# Side-chain edits to a minibinder for a Rahnella DUF5405 protein

A valine on a helix of the target, a DUF5405 family protein from Rahnella, is touched by four side chains of the starting binder. Around it lies a long, largely hydrophobic surface edged with charged residues. The binder, 87 residues long, lays its first and third helices along this surface.

Target sequence, possibly one domain of the protein: MRIEIDNKWVITSDKFQFILQEKGIAKSGKNEGEEVLKNASFHSKMDSLLRSLIMKEVRDSDVTSLREMDAKIDRVCMEISKTFTHLTAEQLSAEDA

Starting binder: MKAMVIVFRILGTVAKAMRDMLKNAGAPKKDIRTLENMMREFENTADRFEREVKRYPHEETDEMTRLMNRMFDLLLEMLKLMQQILN

Structure prediction before any mutation:
């Protein structure tokens, strides 16, 4: 699973966790100028990853609206997380067929 | 309200990726078409919201609130349908 957001963030997963990484360009060394993934964070659930990403993107913005909408944002993040559980189960079943 | 533009961009991008995962997994074409229509409405609503925020950068207008509530409703409806498809 690989999801790219705004050509800046990459969400991947392994069998144990979801991984959030930032895209960058190597500034020096033998790989200079190539795309690299940096600042990895690891999350056991997708809702934790999404809330972390939201906070990173809105760090210096007006947080009053986030506070007012927090319950709705949380509800959507939780429904996304629940749906991913079903998506991975469906992929495993299809492969076994 | 600029923060909320970012929030909806992130959540919308994830929802679109999930729709594509369902499509690749062979979900019924009728259901995928319904999700595509909901996503189109979400994207149009998000564009209107961003324009409203740019027009009134220091206010919370009734239109902003209406557009945000519609976008939340669309996200939850799409996720509900995705969950039904997976059942």
């Amino acid at each position: 699973m690989r999801i790219e957001i705004d050509n800046k963030w990459v969400i991947t997963s392994d069998k144990f966790q979801f991984i959030l990484q930032e895209k960058g360009i190597a500034k020096s060394g033998k790989n200079e100028g190539e795309e690299v993934l940096k600042n990895a964070s690891f999350h056991s659930k997708m809702d934790s990853l999404l809330r972390s990403l939201i906070m990173k993107e809105v760090r210096d913005s007006d947080v009053t609206s986030l506070r007012e909408m927090d319950a709705k944002i949380d509800r959507v993040c939780m429904e996304i997380s629940k749906t991913f559980t079903h998506l991975t189960a469906e992929q495993l079943s299809a492969e076994d067929a | 309200m600029k923060a909320m533009v970012i929030v909806f961009r992130i959540l919308g991008t994830v929802a679109k990726a999930m729709r594509d995962m369902l499509k690749n997994a062979g979900a019924p074409k009728k259901d995928i078409r319904t999700l595509e229509n909901m996503m189109r409405e979400f994207e149009n609503t998000a564009d209107r919201f961003e324009r409203e925020v740019k027009r009134y950068p220091h206010e919370e207008t009734d239109e902003m609130t209406r557009l945000m509530n519609r976008m939340f409703d669309l996200l939850l409806e799409m996720l509900k349908l995705m969950q039904q498809i997976l059942n």

All structures and effects described here come from computation, not experiment. Each trial edits the incumbent, meaning the best design so far, and is compared with it.

## 1. M1S/F49L/N69E

Binder Met1 rests against target Ser65, binder Asn69 hydrogen-bonds to target Lys72, and Phe49 in the binder's second helix has no lasting target contact. The predicted result is improved binding, and this design becomes the incumbent. Ser1 hydrogen-bonds to Ser65, Glu69 forms a salt bridge with Lys72, and Leu49 stays off the interface. Polar pairing may help, but no edit can be credited individually.

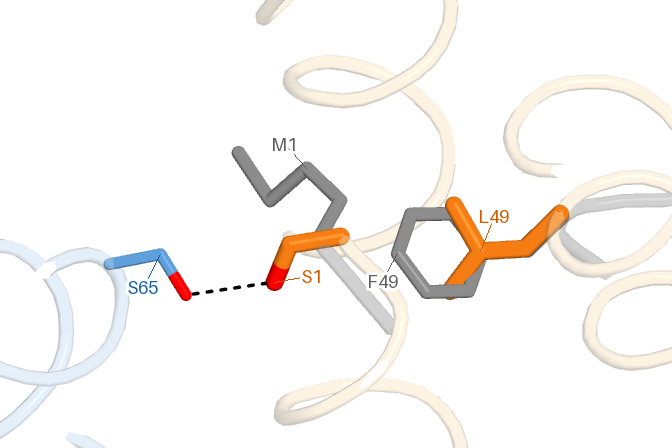
M1S and F49L are shown with target Ser65, with old side chains in gray, new ones in orange and the target in blue. Here and below, any dashes link polar atoms that lie close in one sampled model; the description keeps to bonds found in a majority of the models.

## 2. L76E/M82A

Binder Leu76 lies against target Arg75 and Val76, while binder Met82 grazes target Thr83. Engagement with the target is predicted to remain steady, so the incumbent stays. Glu76 forms a salt bridge with Arg75 but leaves Val76, and Ala82 still grazes Thr83. The charge pair may compensate for lost hydrophobic contact.

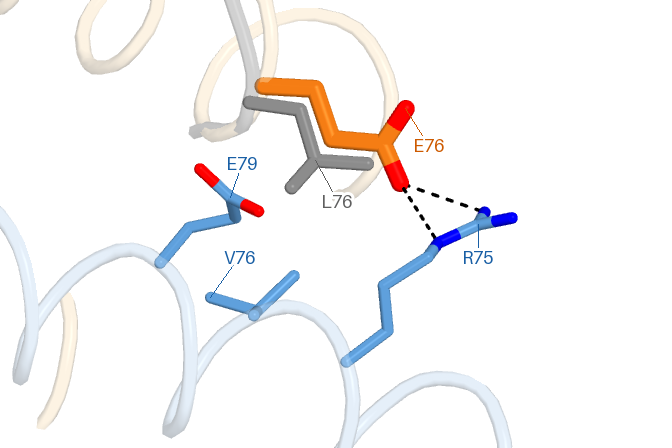
L76E is shown with target Arg75, Val76 and Glu79.

## 3. L75F/L86G

Binder Leu75 touches target Val76, and binder Leu86 sits against target His86 and Leu87. The modelled variant binds worse and is set aside. Phe75 additionally reaches target Ile80, but Gly86 only skims its surroundings, and binder Val7 loses target Ile73. Either lost packing at the helix end or crowding by the new ring could be responsible.

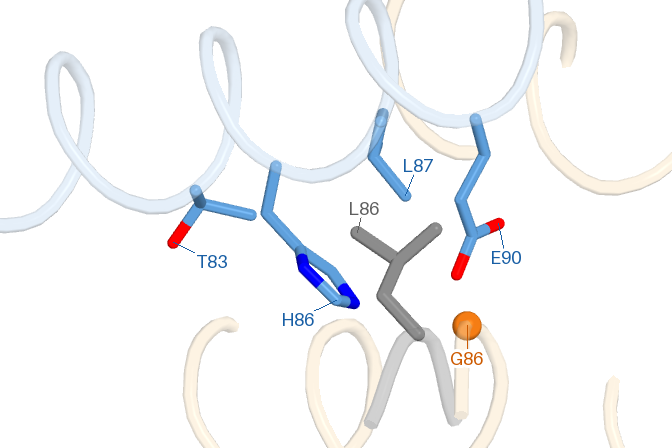
L86G is shown with target Thr83, His86, Leu87 and Glu90.

## 4. M82G

Binder Met82 makes only glancing contact with target Thr83. With glycine there, binding is expected to increase, and the edit is carried forward. Gly82 has no persistent target contact. Binder Val14 gains target Phe84, while a few contacts elsewhere lapse. Removing the side chain may let the helices settle differently, though the contacts offer no clear explanation.

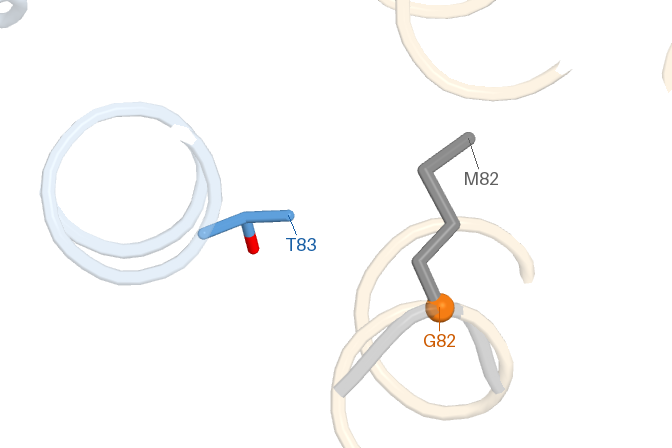
M82G is shown with target Thr83.

## 5. S1G/L79F

Binder Ser1 hydrogen-bonds to target Ser65, and binder Leu79 lies against target Glu79 and Ile80. These edits probably make no difference to predicted binding and are not kept. Gly1 gives up the hydrogen bond, while Phe79 retains the leucine's partners and adds a backbone hydrogen bond with target Thr83. There seems to be room for a ring here, although the two effects may cancel.

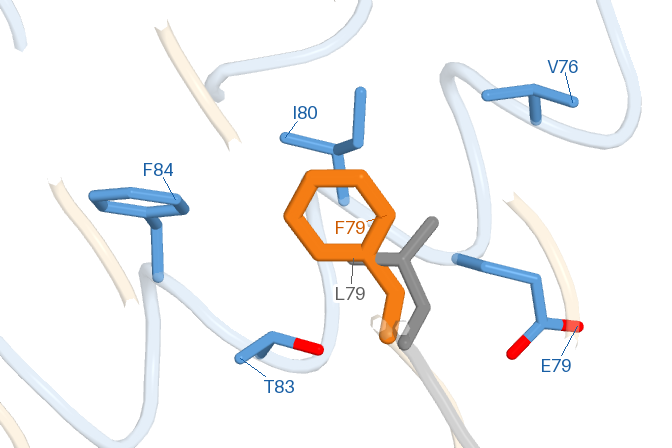
L79F is shown with target Val76, Glu79, Ile80, Thr83 and Phe84.

## 6. L81K

Leu81, in the binder's third helix, has no regular contact with the target. The prediction leaves binding unaffected, and the incumbent stands. Lys81 is likewise off the interface, which probably explains why its charge is tolerated.

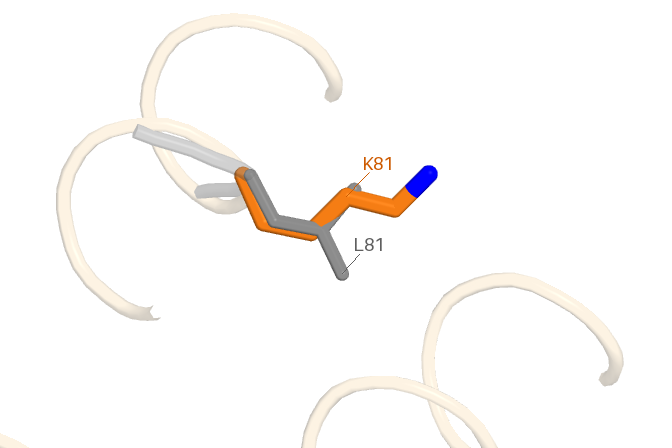
L81K is shown, with no target residue near enough to draw.

## 7. E69H/F72Y/L76E

Binder Glu69 pairs with target Lys72, and binder Leu76 touches target Arg75 and Val76. Between them, binder Phe72 lies among target Met69, Lys72, Ile73 and Val76. Predicted engagement fades sharply, and the edits are discarded.

His69 replaces the salt bridge with a hydrogen bond, Tyr72 keeps the ring's neighbours, and Glu76 pairs with Arg75. Binder Gln83 loses its hydrogen bonds to target Glu79. Since L76E was tolerated in trial 2, suspicion falls on the other edits or their combination. A tyrosine hydroxyl could be costly in such nonpolar surroundings.

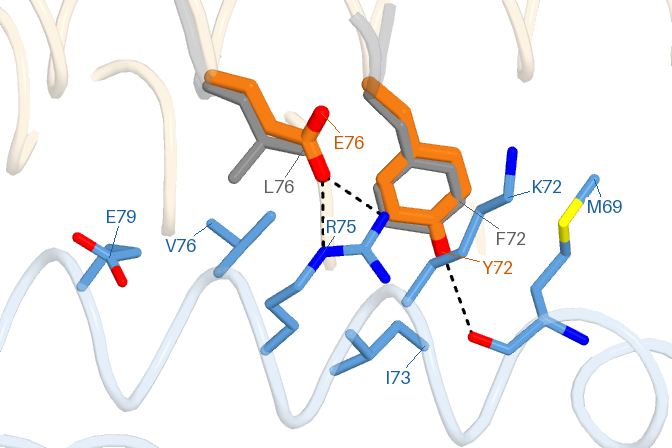
F72Y and L76E are shown with target Met69, Lys72, Ile73, Arg75, Val76 and Glu79.

## 8. A3M/L75N

Binder Ala3 fits against target Val58 and Leu66, and binder Leu75 against target Val76. In the model this variant binds far worse, so the incumbent remains. Met3 extends to target Asp62 and Ser65, the binder's Ser1 hydrogen bond disappears, and Asn75 scarcely reaches Val76. Crowding at position 3 and a polar amide facing the valine are both plausible causes.

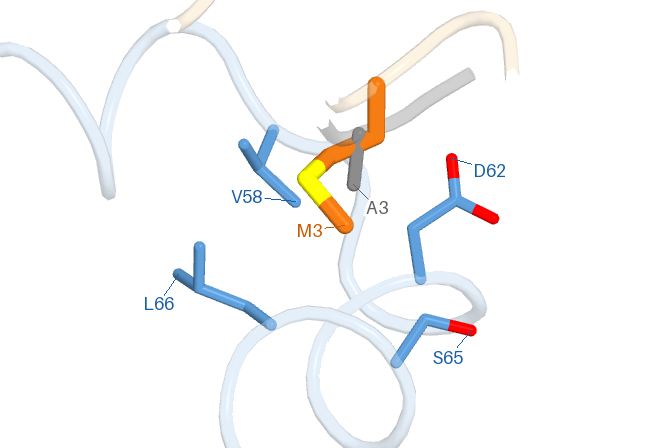
A3M is shown with target Val58, Asp62, Ser65 and Leu66.

## 9. V7W/E60R/L79H

Binder Val7 touches target Ile54 and Ile73, binder Glu60 sits near the like-charged target Glu68, and binder Leu79 meets target Glu79 and Ile80. Binding is expected to fall far below the incumbent's, and nothing is kept.

Each new residue gains something on the target: Trp7 reaches Val76, Arg60 forms a salt bridge with Glu68, and His79 touches Phe84 and hydrogen-bonds to Thr83. However, binder Ile6 and Ile10 lose contacts, suggesting that the tryptophan may wedge the first helix out of place.

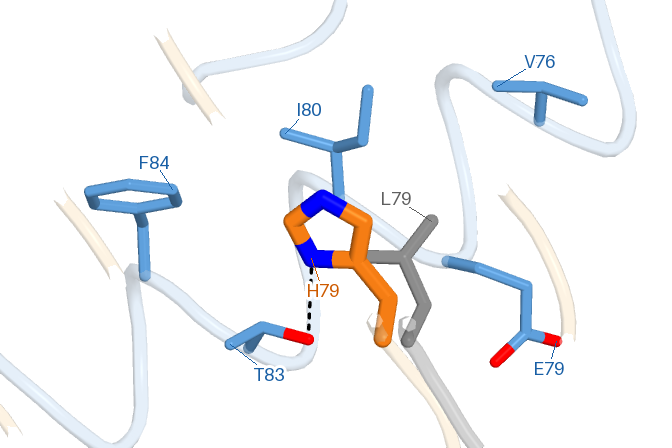
L79H is shown with target Val76, Glu79, Ile80, Thr83 and Phe84.

## 10. T13Y/M18V

Binder Thr13 rests on Ile5 in a target strand, and binder Met18 on target Thr83 and Phe84. The pair probably impairs binding, according to the prediction, and is dropped. Tyr13 adds a hydrogen bond to target Asp6, but binder Ile10 loses Ile5. Val18 keeps the methionine's partners. The ring may displace its neighbour, or the shorter, branched valine may fit less well.

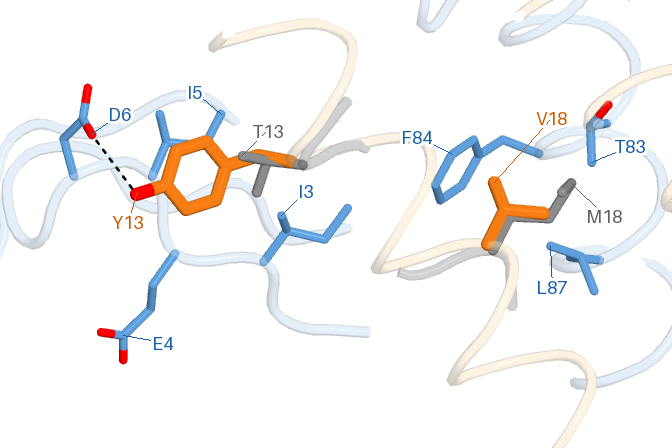
T13Y and M18V are shown with target Ile3, Glu4, Ile5, Asp6, Thr83, Phe84 and Leu87.

## 11. A3Y

Binder Ala3, next to target Val58 and Leu66, is now edited alone. The computed outcome is poorer binding, and alanine stays. Tyr3 reaches target Asp62 but loses Leu66. As in the design carrying Met3, binder Ser1 loses its hydrogen bond and binder Ile6 leaves Val58. This recurrence suggests that the space suits a small side chain.

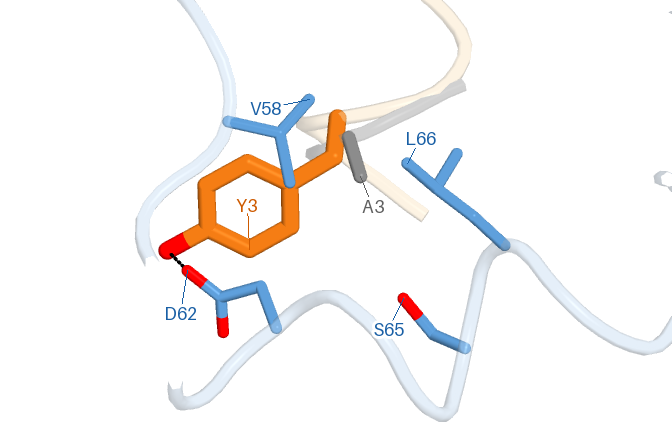
A3Y is shown with target Val58, Asp62, Ser65 and Leu66.

## 12. P28K

Pro28 lies in a binder loop without sustained target contact. Engagement is predicted to hold level, and the edit is not adopted. Lys28 finds no partner on the target either, so this loop position appears to matter little to the interface.

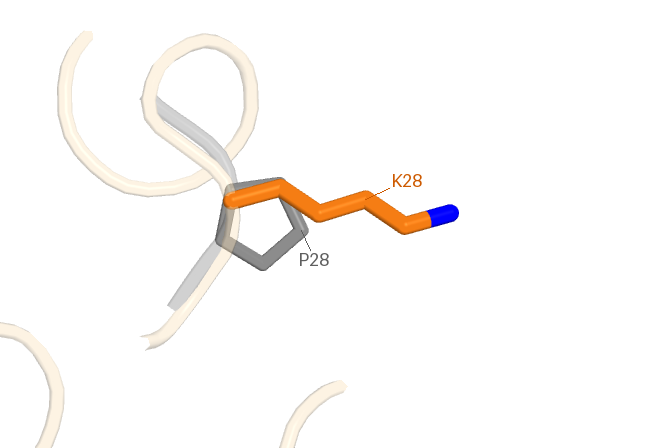
P28K is shown, with no target residue within drawing range.

## 13. F72I

Binder Phe72 is surrounded by target Met69, Lys72, Ile73 and Val76. The isoleucine variant is predicted to bind worse, so phenylalanine is retained. Ile72 touches the same residues, but binder Ala3, Ile6 and Ile10 each lose a target contact. Hydrophobicity alone seems insufficient here, and the broad ring may help seat both helices.

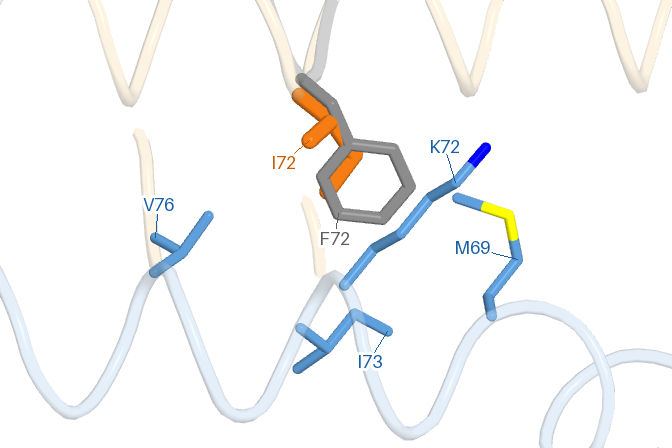
F72I is shown with target Met69, Lys72, Ile73 and Val76.

## 14. F8L/A46Y

Neither Phe8 in the binder's first helix nor Ala46 in its second is in steady touch with the target. With both edited, binding is expected to rise, and this design becomes the incumbent. Leu8 and Tyr46 also stay off the interface. Binder Met4 gains target Leu66, and binder Arg9 forms a salt bridge with target Asp6, while binder Glu69 loses its own with target Lys72. Repacking within the binder may be responsible, though neither edit is isolated.

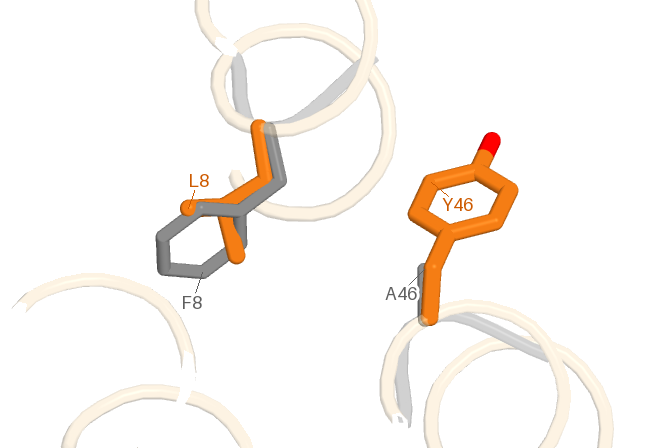
F8L and A46Y are shown, with no target residue close enough to include.

## 15. M21R/L76A/L79I

Binder Met21 nestles among target Met1, Phe84 and Leu87. Binder Leu76 touches target Arg75 and Val76, and binder Leu79 touches target Glu79 and Ile80. Together the edits probably impair predicted binding severely, and they are rejected.

Arg21 hydrogen-bonds to the backbone of Leu87 but abandons Met1 and Phe84. Ala76 no longer reaches the target, while Ile79 preserves its contacts. Stripping hydrophobic packing from two places is a likely cause.

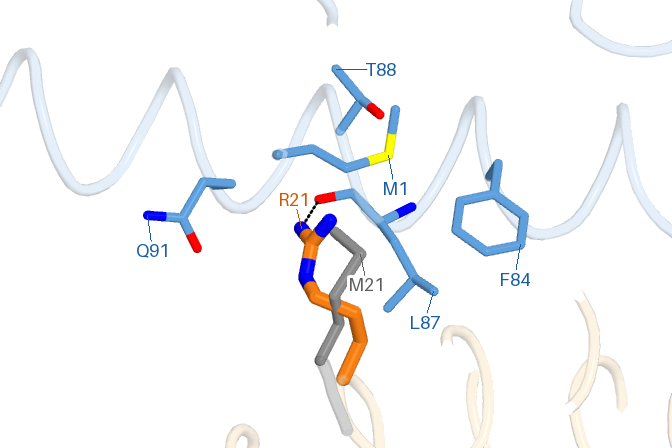
M21R is shown with target Met1, Phe84, Leu87, Thr88 and Gln91.

## 16. Y46F

Binder Tyr46 makes no lasting contact with the target. Removing its hydroxyl leaves predicted binding unaffected, so the incumbent keeps tyrosine. Phe46 also stays clear of the target, and any contribution from this position apparently does not require the hydroxyl.

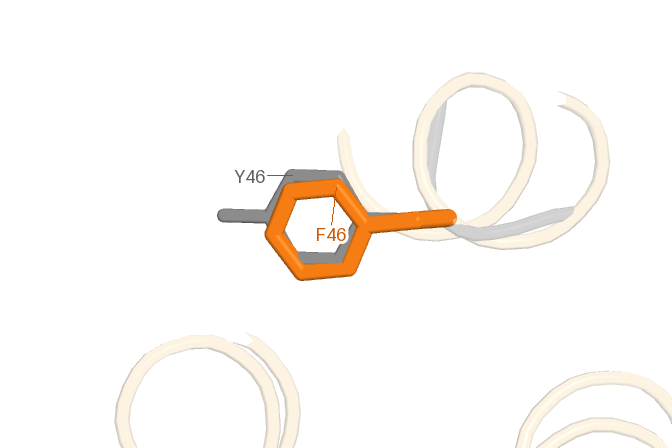
Y46F is shown, with no target residue near enough to appear.

## 17. S1A/L22F/L86F

Binder Ser1 now only brushes target Ser65. Binder Leu22 and Leu86 both touch target Leu87, with the latter also meeting target His86. Modelled engagement weakens greatly, and the incumbent is unchanged. Ala1 still brushes Ser65, and Phe22 adds target Thr83, but Phe86 loses its hold on the target. Two rings may be more than the space around Leu87 can accommodate.

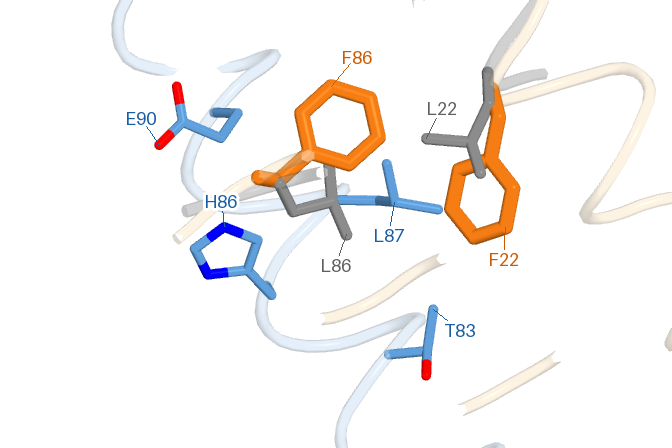
L86F and L22F are shown with target Thr83, His86, Leu87 and Glu90.

## 18. V7I

Binder Val7 sits against target Ile54 and Ile73. With one more carbon here, the variant is predicted to bind worse and is not kept. Ile7 also reaches target Val58 and Leu66, but binder Ala3 loses Leu66 and binder Ile10 loses Ile54. As with Trp7, extra bulk seems to win contacts at its neighbours' expense.

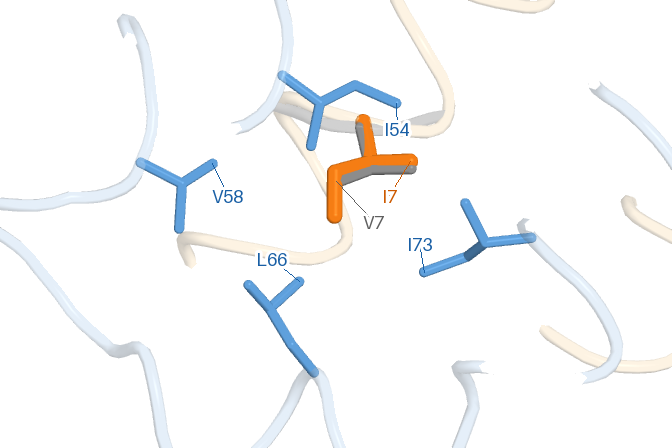
V7I is shown with target Ile54, Val58, Leu66 and Ile73.

## The resulting design

The overall best design comes from trial 14 and carries M1S/F8L/A46Y/F49L/N69E/M82G. It is predicted to bind far better than the start, with a confidently modelled interface. None of the edited positions keeps a firm target contact, so the gain may be largely indirect.

Final binder: SKAMVIVLRILGTVAKAMRDMLKNAGAPKKDIRTLENMMREFENTYDRLEREVKRYPHEETDEMTRLMERMFDLLLEMLKLGQQILN

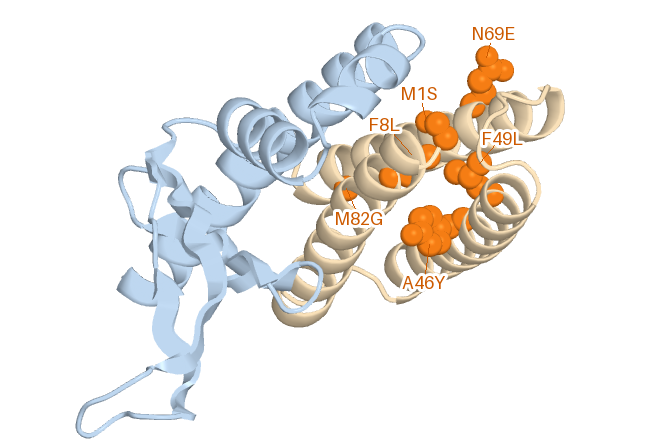
The final complex is shown with the target in pale blue, the binder in pale orange and side chains that differ from the start as orange spheres.

## What this target asks of a binder

The predictions favor a closely fitted hydrophobic face. Near target Ile54, Val58, Leu66 and Ile73, they prefer small residues, binder Ala3 and Val7, over larger ones. Binder Phe72 is preferred to isoleucine beside target Met69, Ile73 and Val76. Binder Met4, Ile10, Leu11 and Val14 extend this face but were never varied.

Evidence from combined edits, which is less certain, favors binder Leu75 against target Val76, and binder Met18, Met21, Leu22 and Leu86 around target Phe84 and Leu87. Binder position 76 may accept glutamate opposite target Arg75, and position 79 may accept phenylalanine. At the polar margins, the final model pairs binder Arg9 with target Asp6, and binder Gln83 with target Glu79 and Thr83. Glycine is favored over methionine at binder position 82, and positions off the interface are worth exploring.

The predictions discourage enlarging side chains that already fit, trading hydrophobic packing for a lone hydrogen bond, and judging an edit by its own new contacts without checking what its neighbours lose.